The surface covered by this nanobody lies on a bacterial addiction module antidote protein of the HigA family. It centres on a short loop between two helices, and it mixes acidic side chains, exposed backbone and nonpolar patches.

Target sequence: MAYFKDGMPPIHPGEILREEYLVPLDMSANALAVALRVTAARINEIVREERGITPDTALRLARYFGGDARSWLNLQVNYDLKVAERDHGERIETEITPRDPAAAQAGRSPAAK

Starting nanobody: QVQLQESGGGLVQAGGSLRLSCAASGSSISKYIMGWYRQAPGKQRELVAHSNRKGITIYADSVKGRFTISRDNAKNTVYLQMNSLKPEDTAVYYCNAELIRRGQLPINYWGQGTQVTVSS

Co-folded model of the target and the binder:
């Protein structure tokens, strides 16, 4: 298991859609796809955490459930960043020299943000 | 775990009506999101009607106003009343029970299907 900077694995937006919306509303992914006027495959893949949320999907979710499409996109950006850190973070820190050496020391600290 | 058996399909003239039944055994339908799906030859299976455990329903646009899903918990049976049938409603109709639970991916149980054929 890869380590994450904050010690927490990434939360895929599909987990949020499934656990915070579909389960409490007792709604299937297929029923949501009908409501959003998108393919069943799109919603099922998101729910299975195999597909990300695009701006188009975020706008449809916000229209249907209320709230702000930006919130969905923030979840996606946070997920993508954590995955990139897991997969590439150590290599990137090794390959790229910070422009300010003092920032490099802080950035390598276990408490680095 | 739940077993589903559809019945009530057949040949009907356009404009006619049919009522499909889905008898469940092995588990109570009250535990599942119940749905009807259909698949025409060469096409993907599509949701027709969906009834959650609280009785909230969703219908495909193509059937809204013509089809009605309902539950009879005492008979452990789900129905699809199909009115104003059109030739494009011709398909094999499948009953589905979907189990959703916190922290787990959904599980789907399917019946074997019943043929509906709408003649012009």

Residues are numbered sequentially along each chain, not by an antibody scheme. All structures were computer models of the complex, and all outcomes were predictions drawn from them, not measurements.

At the start, the binder's Ile33 (CDR1), Asn52 and Arg53 (CDR2) and Ile100 (CDR3) gathered around Asp26 in the target's loop. Framework residues Tyr37 and Leu47 met the following helix at target Asn30, while CDR3 reached the preceding one at target Glu19. Each round edited the best design so far, called the template.

Round 1 tried Lys54→Trp in CDR2, and predicted affinity fell sharply. The lysine had only grazed target Pro24 and Asp26, yet the tryptophan variant could not be placed reliably on the target. A large, rigid ring may fit this edge poorly, and it also gave up a positive charge near an acid.

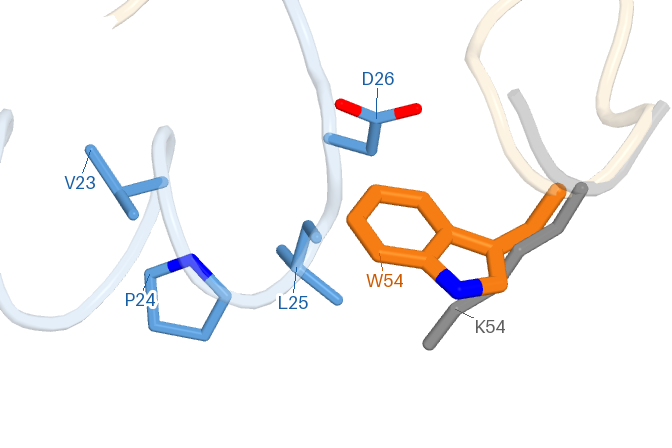
Lys54→Trp laid onto the template's pose near target Pro24 and Asp26, with the old side chain gray, the new one orange and target residues blue. Here and below, any dashes link polar atoms that lie close in one sampled model; the text goes by what most predictions agree on, which may be fewer bonds.

Round 2, Asn52→Gly, was predicted to impair binding. The asparagine had rested against target Asp26 and hydrogen-bonded to its backbone, whereas glycine hardly reached it. Binder His50 also lost its hydrogen bond to target Ser28. New CDR2 contacts with target Met27 and Pro24 apparently did not compensate.

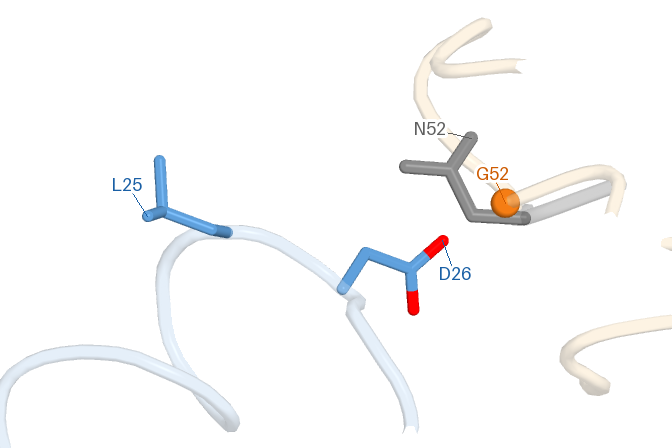
Asn52→Gly beside target Leu25 and Asp26.

In round 3, Tyr59→Trp/Glu98→Thr/Arg102→Lys greatly reduced predicted binding. The original residues had made only light contact: Tyr59 in CDR2 with target Val34, and in CDR3, Glu98 with target Ser28 and Arg102 with target Glu19 and Val23. No dependable complex emerged, and such faint contacts do not explain why.

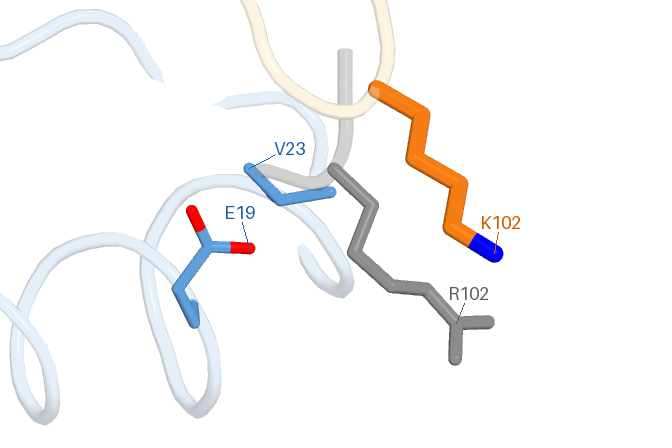
Arg102→Lys overlaid on the template's pose, with target Glu19 and Val23.

Round 4 combined Asn52→Arg/Ile100→Leu/Arg102→Lys, and predicted affinity dropped steeply. Both Asn52 and Ile100 had lain against target Asp26, and the variant's position was uncertain. A long arginine might be unable to reproduce asparagine's short reach to the backbone, although the combination prevents blaming any one edit.

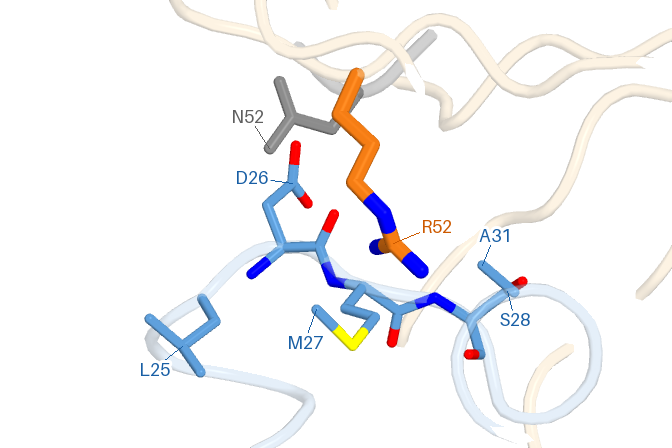
Asn52→Arg set on the template's pose, by target Leu25 through Ser28.

With Arg53→His/Arg102→Leu/Gly103→Ala in round 5, predicted binding was much weaker. Arg53 had held target Asp26 through a salt bridge and a hydrogen bond from its own backbone, and the backbone of Gly103 had bonded to target Glu19. The variant found no convincing placement. Removing two positive charges opposite an acidic surface is a plausible cause, though the edits were not separated.

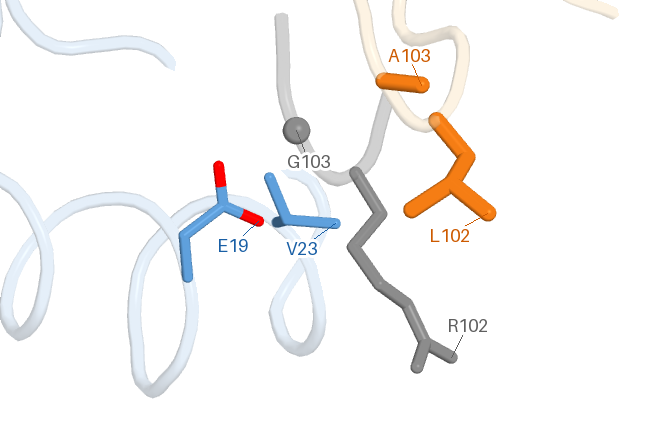
Arg102→Leu/Gly103→Ala superimposed on the template's pose near target Glu19 and Val23.

Round 6 introduced Ile33→Lys, which was predicted to impair binding severely. Isoleucine had lain across target Asp26, Met27 and Ser28, and with lysine no trustworthy arrangement was found. A nearby acid does not guarantee that a positive charge will help: this site probably favors a compact nonpolar group that is easily shielded from water.

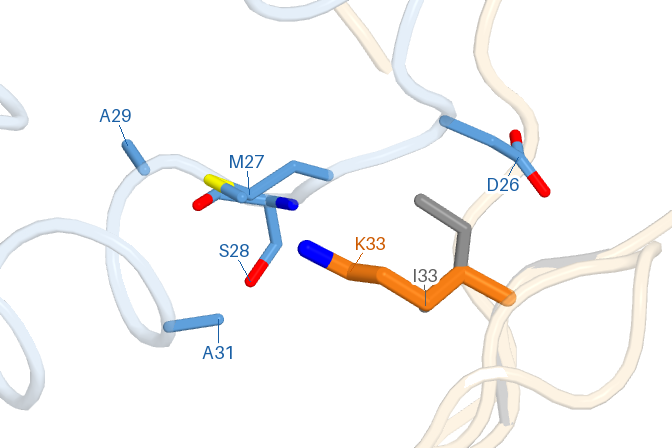
Ile33→Lys on the template's pose, facing target Asp26, Met27 and Ser28.

Round 7 changed CDR2 with Asn52→His/Lys54→Gly/Ile58→Tyr, and predicted affinity fell a long way. The edits replaced the asparagine bonded to target Asp26, removed the neighboring lysine's charge, and put a large ring where isoleucine had met target Ala31. The modelled complex was too uncertain to show which mattered.

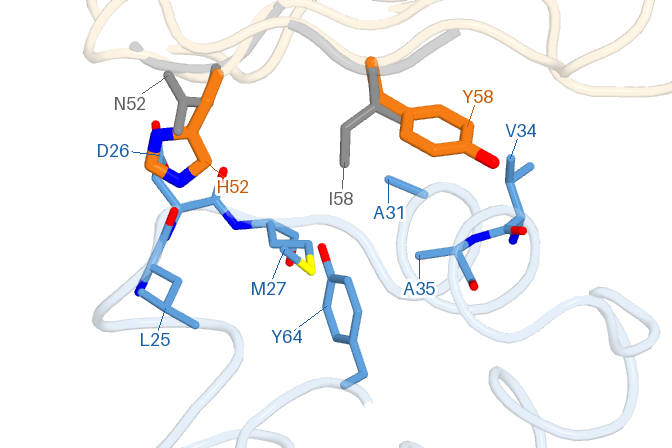
Asn52→His/Ile58→Tyr laid over the template's pose, with target Asp26, Ala31 and Val34.

Round 8 made the CDR2 edit Ile56→Leu, and predicted affinity rose. Isoleucine had had no consistent contact with the target, while leucine just reached Met27. Nearby, binder Lys54 gained a hydrogen bond to the backbone of target Pro24 and settled against Asp26. Moving the side chain's branch outward may have let CDR2 seat better, enough to outweigh binder Lys64 approaching the like charge of target Arg37. This variant became the template.

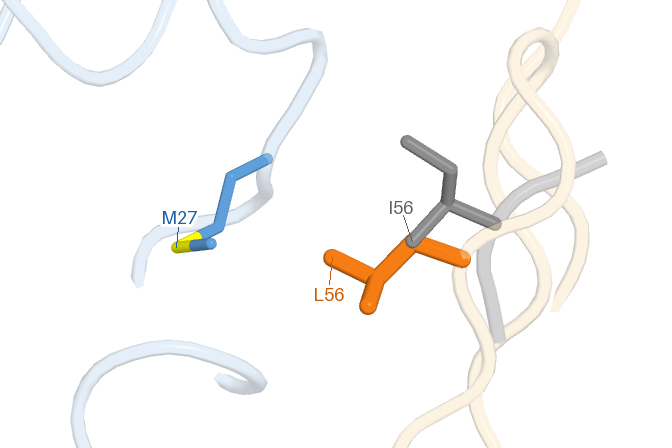
Ile56→Leu next to target Met27.

Round 9 applied Lys54→Trp to the new template, and predicted binding was greatly reduced. This time the edit removed a lysine engaged with target Pro24 and Asp26, and again no reliable complex resulted. The same result in both backgrounds suggests that tryptophan itself suits the site poorly.

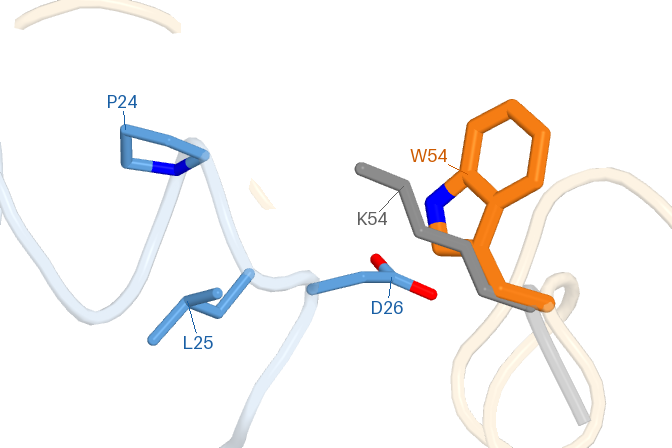
Lys54→Trp overlaid on the template's pose beside target Pro24, Leu25 and Asp26.

In round 10, Gly103→Asn left predicted binding essentially unchanged. The hydrogen bond to target Glu19 survived, as a bond made by the binder's backbone often can when the side chain changes. Binder Leu105 lost contact with target Arg18 at no evident cost. The edit was not kept.

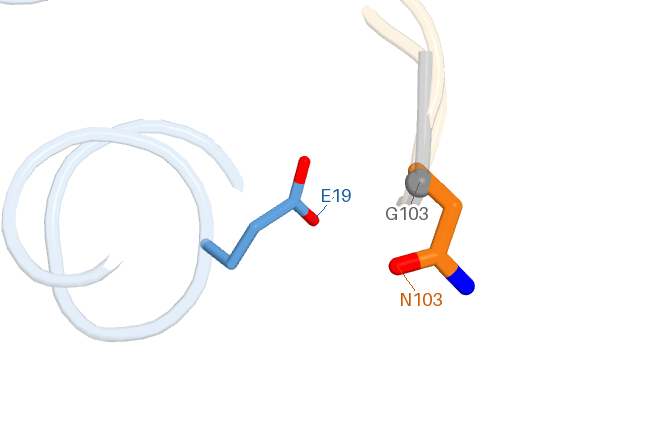
Gly103→Asn with target Glu19.

Round 11, Lys54→His, was predicted to impair binding heavily. Lysine's contacts with target Pro24 and Asp26 gave way to an unresolved placement. Histidine is much smaller than tryptophan, so bulk alone seems an insufficient explanation. Both rings lack lysine's flexible reach and dependable positive charge.

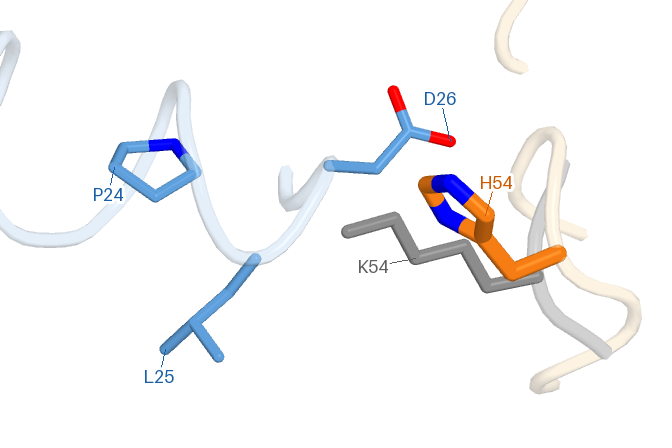
Lys54→His placed on the template's pose near target Pro24 and Asp26.

Round 12 brought His50→Phe in CDR2, and predicted affinity rose markedly. Histidine had touched target Ala31 and hydrogen-bonded to the backbone of Ser28, while phenylalanine kept only the Ala31 contact. Binder Ile33 also drew away from target Met27 and Ser28, and binder Tyr37 no longer pressed against target Asn30. These losses do not explain the gain. Possibly a nonpolar ring was easier to bury here, since a hydrogen bond does not always repay the cost of stripping water from a polar group. Phe50 joined Leu56 in the template.

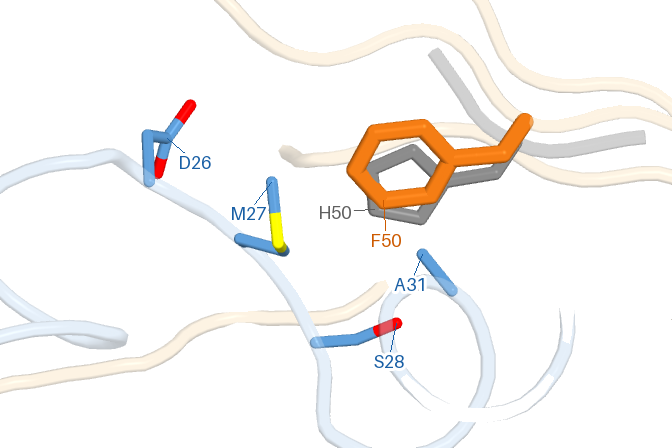
His50→Phe among target Met27, Ser28 and Ala31.

After Ile33→Val in round 13, predicted binding stayed about level. Valine preserved the contact with target Asp26, while binder Phe50 gained contact with target Met27 and binder Ile100 with target Val23. A smaller branched hydrocarbon thus appeared acceptable, but the template retained isoleucine.

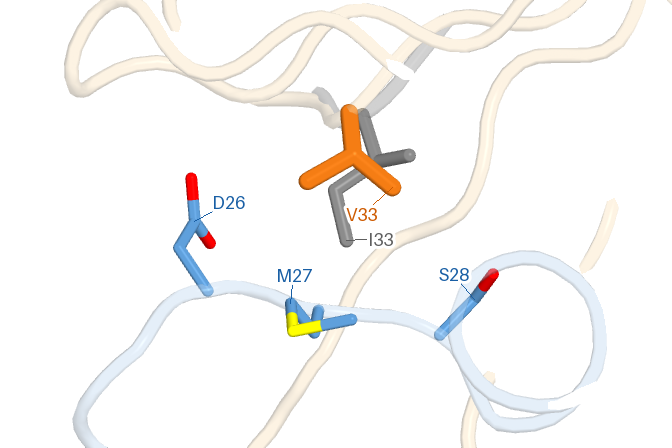
Ile33→Val opposite target Asp26, Met27 and Ser28.

Round 14 tested Phe50→Tyr, and predicted affinity fell sharply. Tyrosine still met target Ala31 and added hydrogen bonds to the backbone of Asp26 and Ser28, while binder Ile100 shifted from target Asp26 to Val23 and Ser28. Like histidine, this polar ring formed hydrogen bonds yet fared far worse than phenylalanine, supporting the inference that polar groups are costly to bury here.

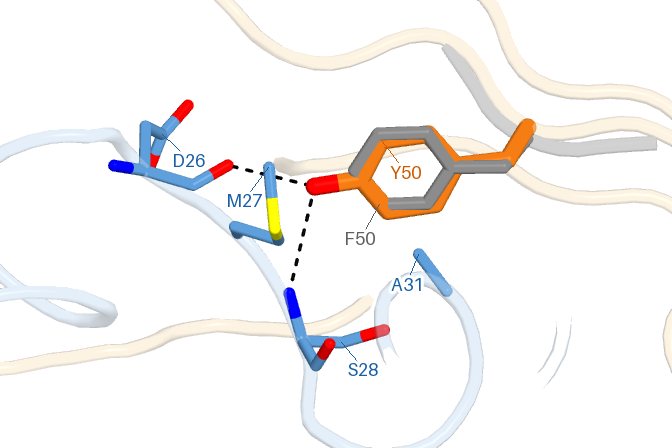
Phe50→Tyr with target Asp26, Ser28 and Ala31.

In round 15, Phe50→Arg/Asn52→His/Arg102→Val strongly reduced predicted binding. In the template, Phe50 met target Ala31, Asn52 bonded to the backbone of target Leu25 and Asp26, and Arg102 had come to bond with the backbone of target Glu19 and form a salt bridge with Glu20. The variant had no well-defined position, and any of these replacements could have contributed.

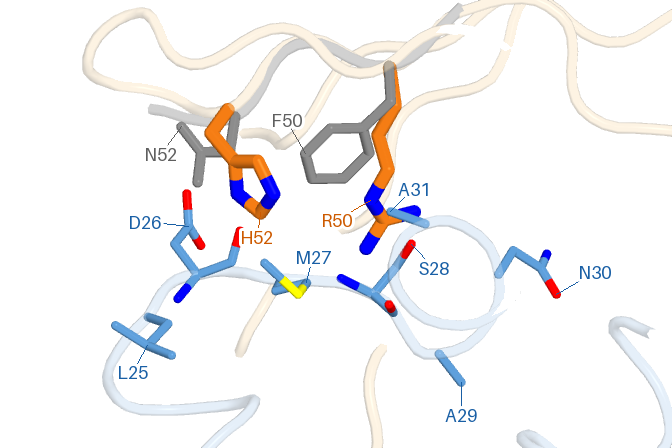
Phe50→Arg/Asn52→His superimposed on the template's pose along target Leu25 through Ala31.

Round 16, Arg101→Tyr in CDR3, made little difference to predicted binding. Arginine had skimmed target Val23, and tyrosine skimmed both Val23 and Glu19, with binder Ile100 also settling against Val23. The position seemed peripheral, and the template stood.

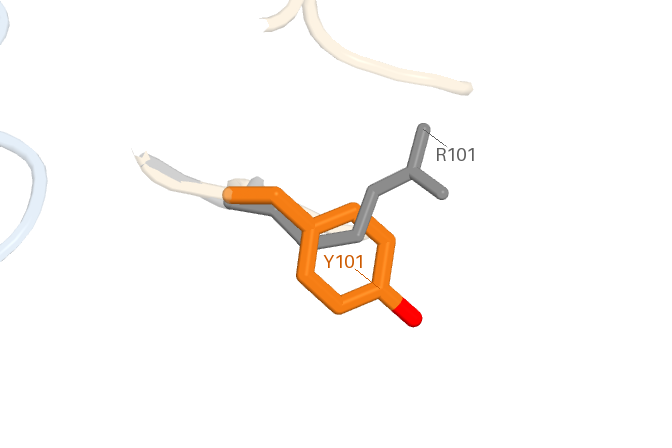
Arg101→Tyr, with no target residue close enough to be drawn.

With Gly103→Lys in round 17, predicted affinity held roughly steady. The backbone hydrogen bond to target Glu19 persisted, although binder Arg102 lost its salt bridge with target Glu20. As with asparagine, the main chain appeared to matter more than the side chain. Glycine stayed.

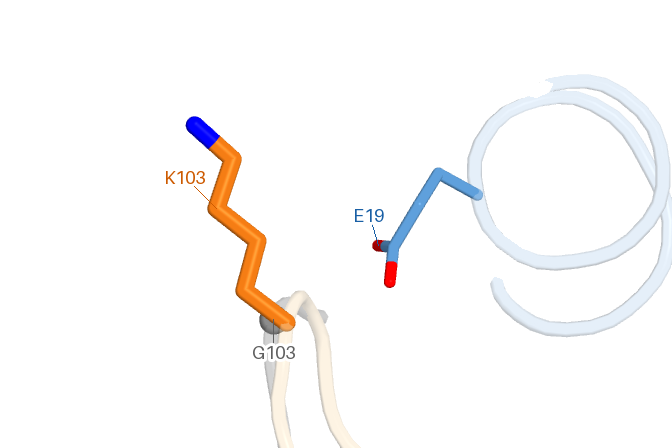
Gly103→Lys beside target Glu19.

Round 18 combined Ile33→Val/Gln104→Lys/Leu105→Arg and was predicted to improve binding. Valine maintained the contact with target Asp26. In CDR3, Gln104 had brushed target Glu19, but Lys104 made no lasting contact, nor did either residue at position 105. Elsewhere, binder Phe50 and Leu56 closed onto target Met27, and binder Ile100 traded target Asp26 for Val23. Valine alone had been neutral, which points to the CDR3 edits or the combination. Added positive charge might complement the acidic surface from a distance, but no direct contact showed this. All three edits were kept.

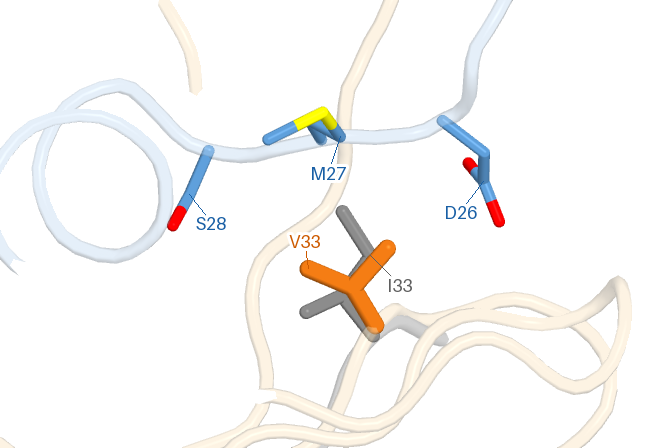
Ile33→Val near target Asp26, Met27 and Ser28.

The best design overall therefore carried Ile33→Val/His50→Phe/Ile56→Leu/Gln104→Lys/Leu105→Arg. Its predicted binding was far better than that of the starting nanobody, and its interface was modelled with confidence.

Final nanobody: QVQLQESGGGLVQAGGSLRLSCAASGSSISKYVMGWYRQAPGKQRELVAFSNRKGLTIYADSVKGRFTISRDNAKNTVYLQMNSLKPEDTAVYYCNAELIRRGKRPINYWGQGTQVTVSS

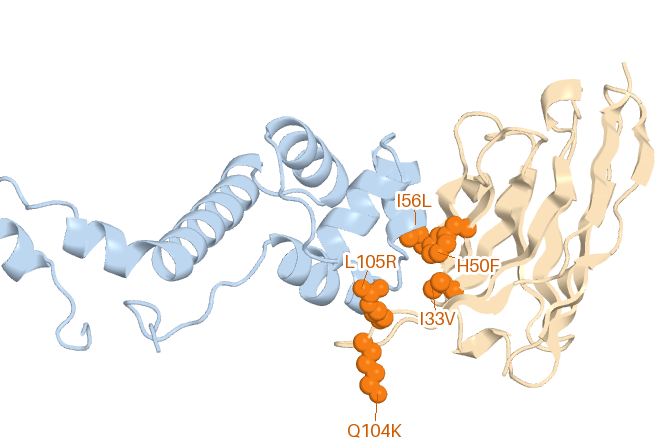
The whole final complex, with the target pale blue, the binder pale orange and side chains that differ from the start as orange spheres.

For this target, the predictions favor a binder that surrounds Asp26 and its neighboring backbone with polar CDR2 residues: Asn52 for backbone hydrogen bonds, Arg53 for the salt bridge, and a flexible, positive Lys54 reaching target Pro24. Beside these, they favor a nonpolar face, with valine or isoleucine at binder position 33, phenylalanine at 50 and leucine at 56. Phe50 and Leu56, together with Leu47 and Ile58, cover target Met27, Ala31 and Val34.

Around that core, the best model pairs binder Tyr37 with target Asn30, binder Asp61 with target Arg37, and binder Ile100 with target Val23, Met27 and Ser28. Binder Arg102 and the backbone at 103 hold target Glu19. Positions 101 and 103 tolerated the side chains tried there singly, and positive residues at 104 and 105 may help, though they were seen only in combination.

The predictions disfavor lysine at binder position 33, polar rings at 50, glycine at 52 and aromatic rings at 54. At position 50 especially, they prefer plain nonpolar contact to an extra hydrogen bond.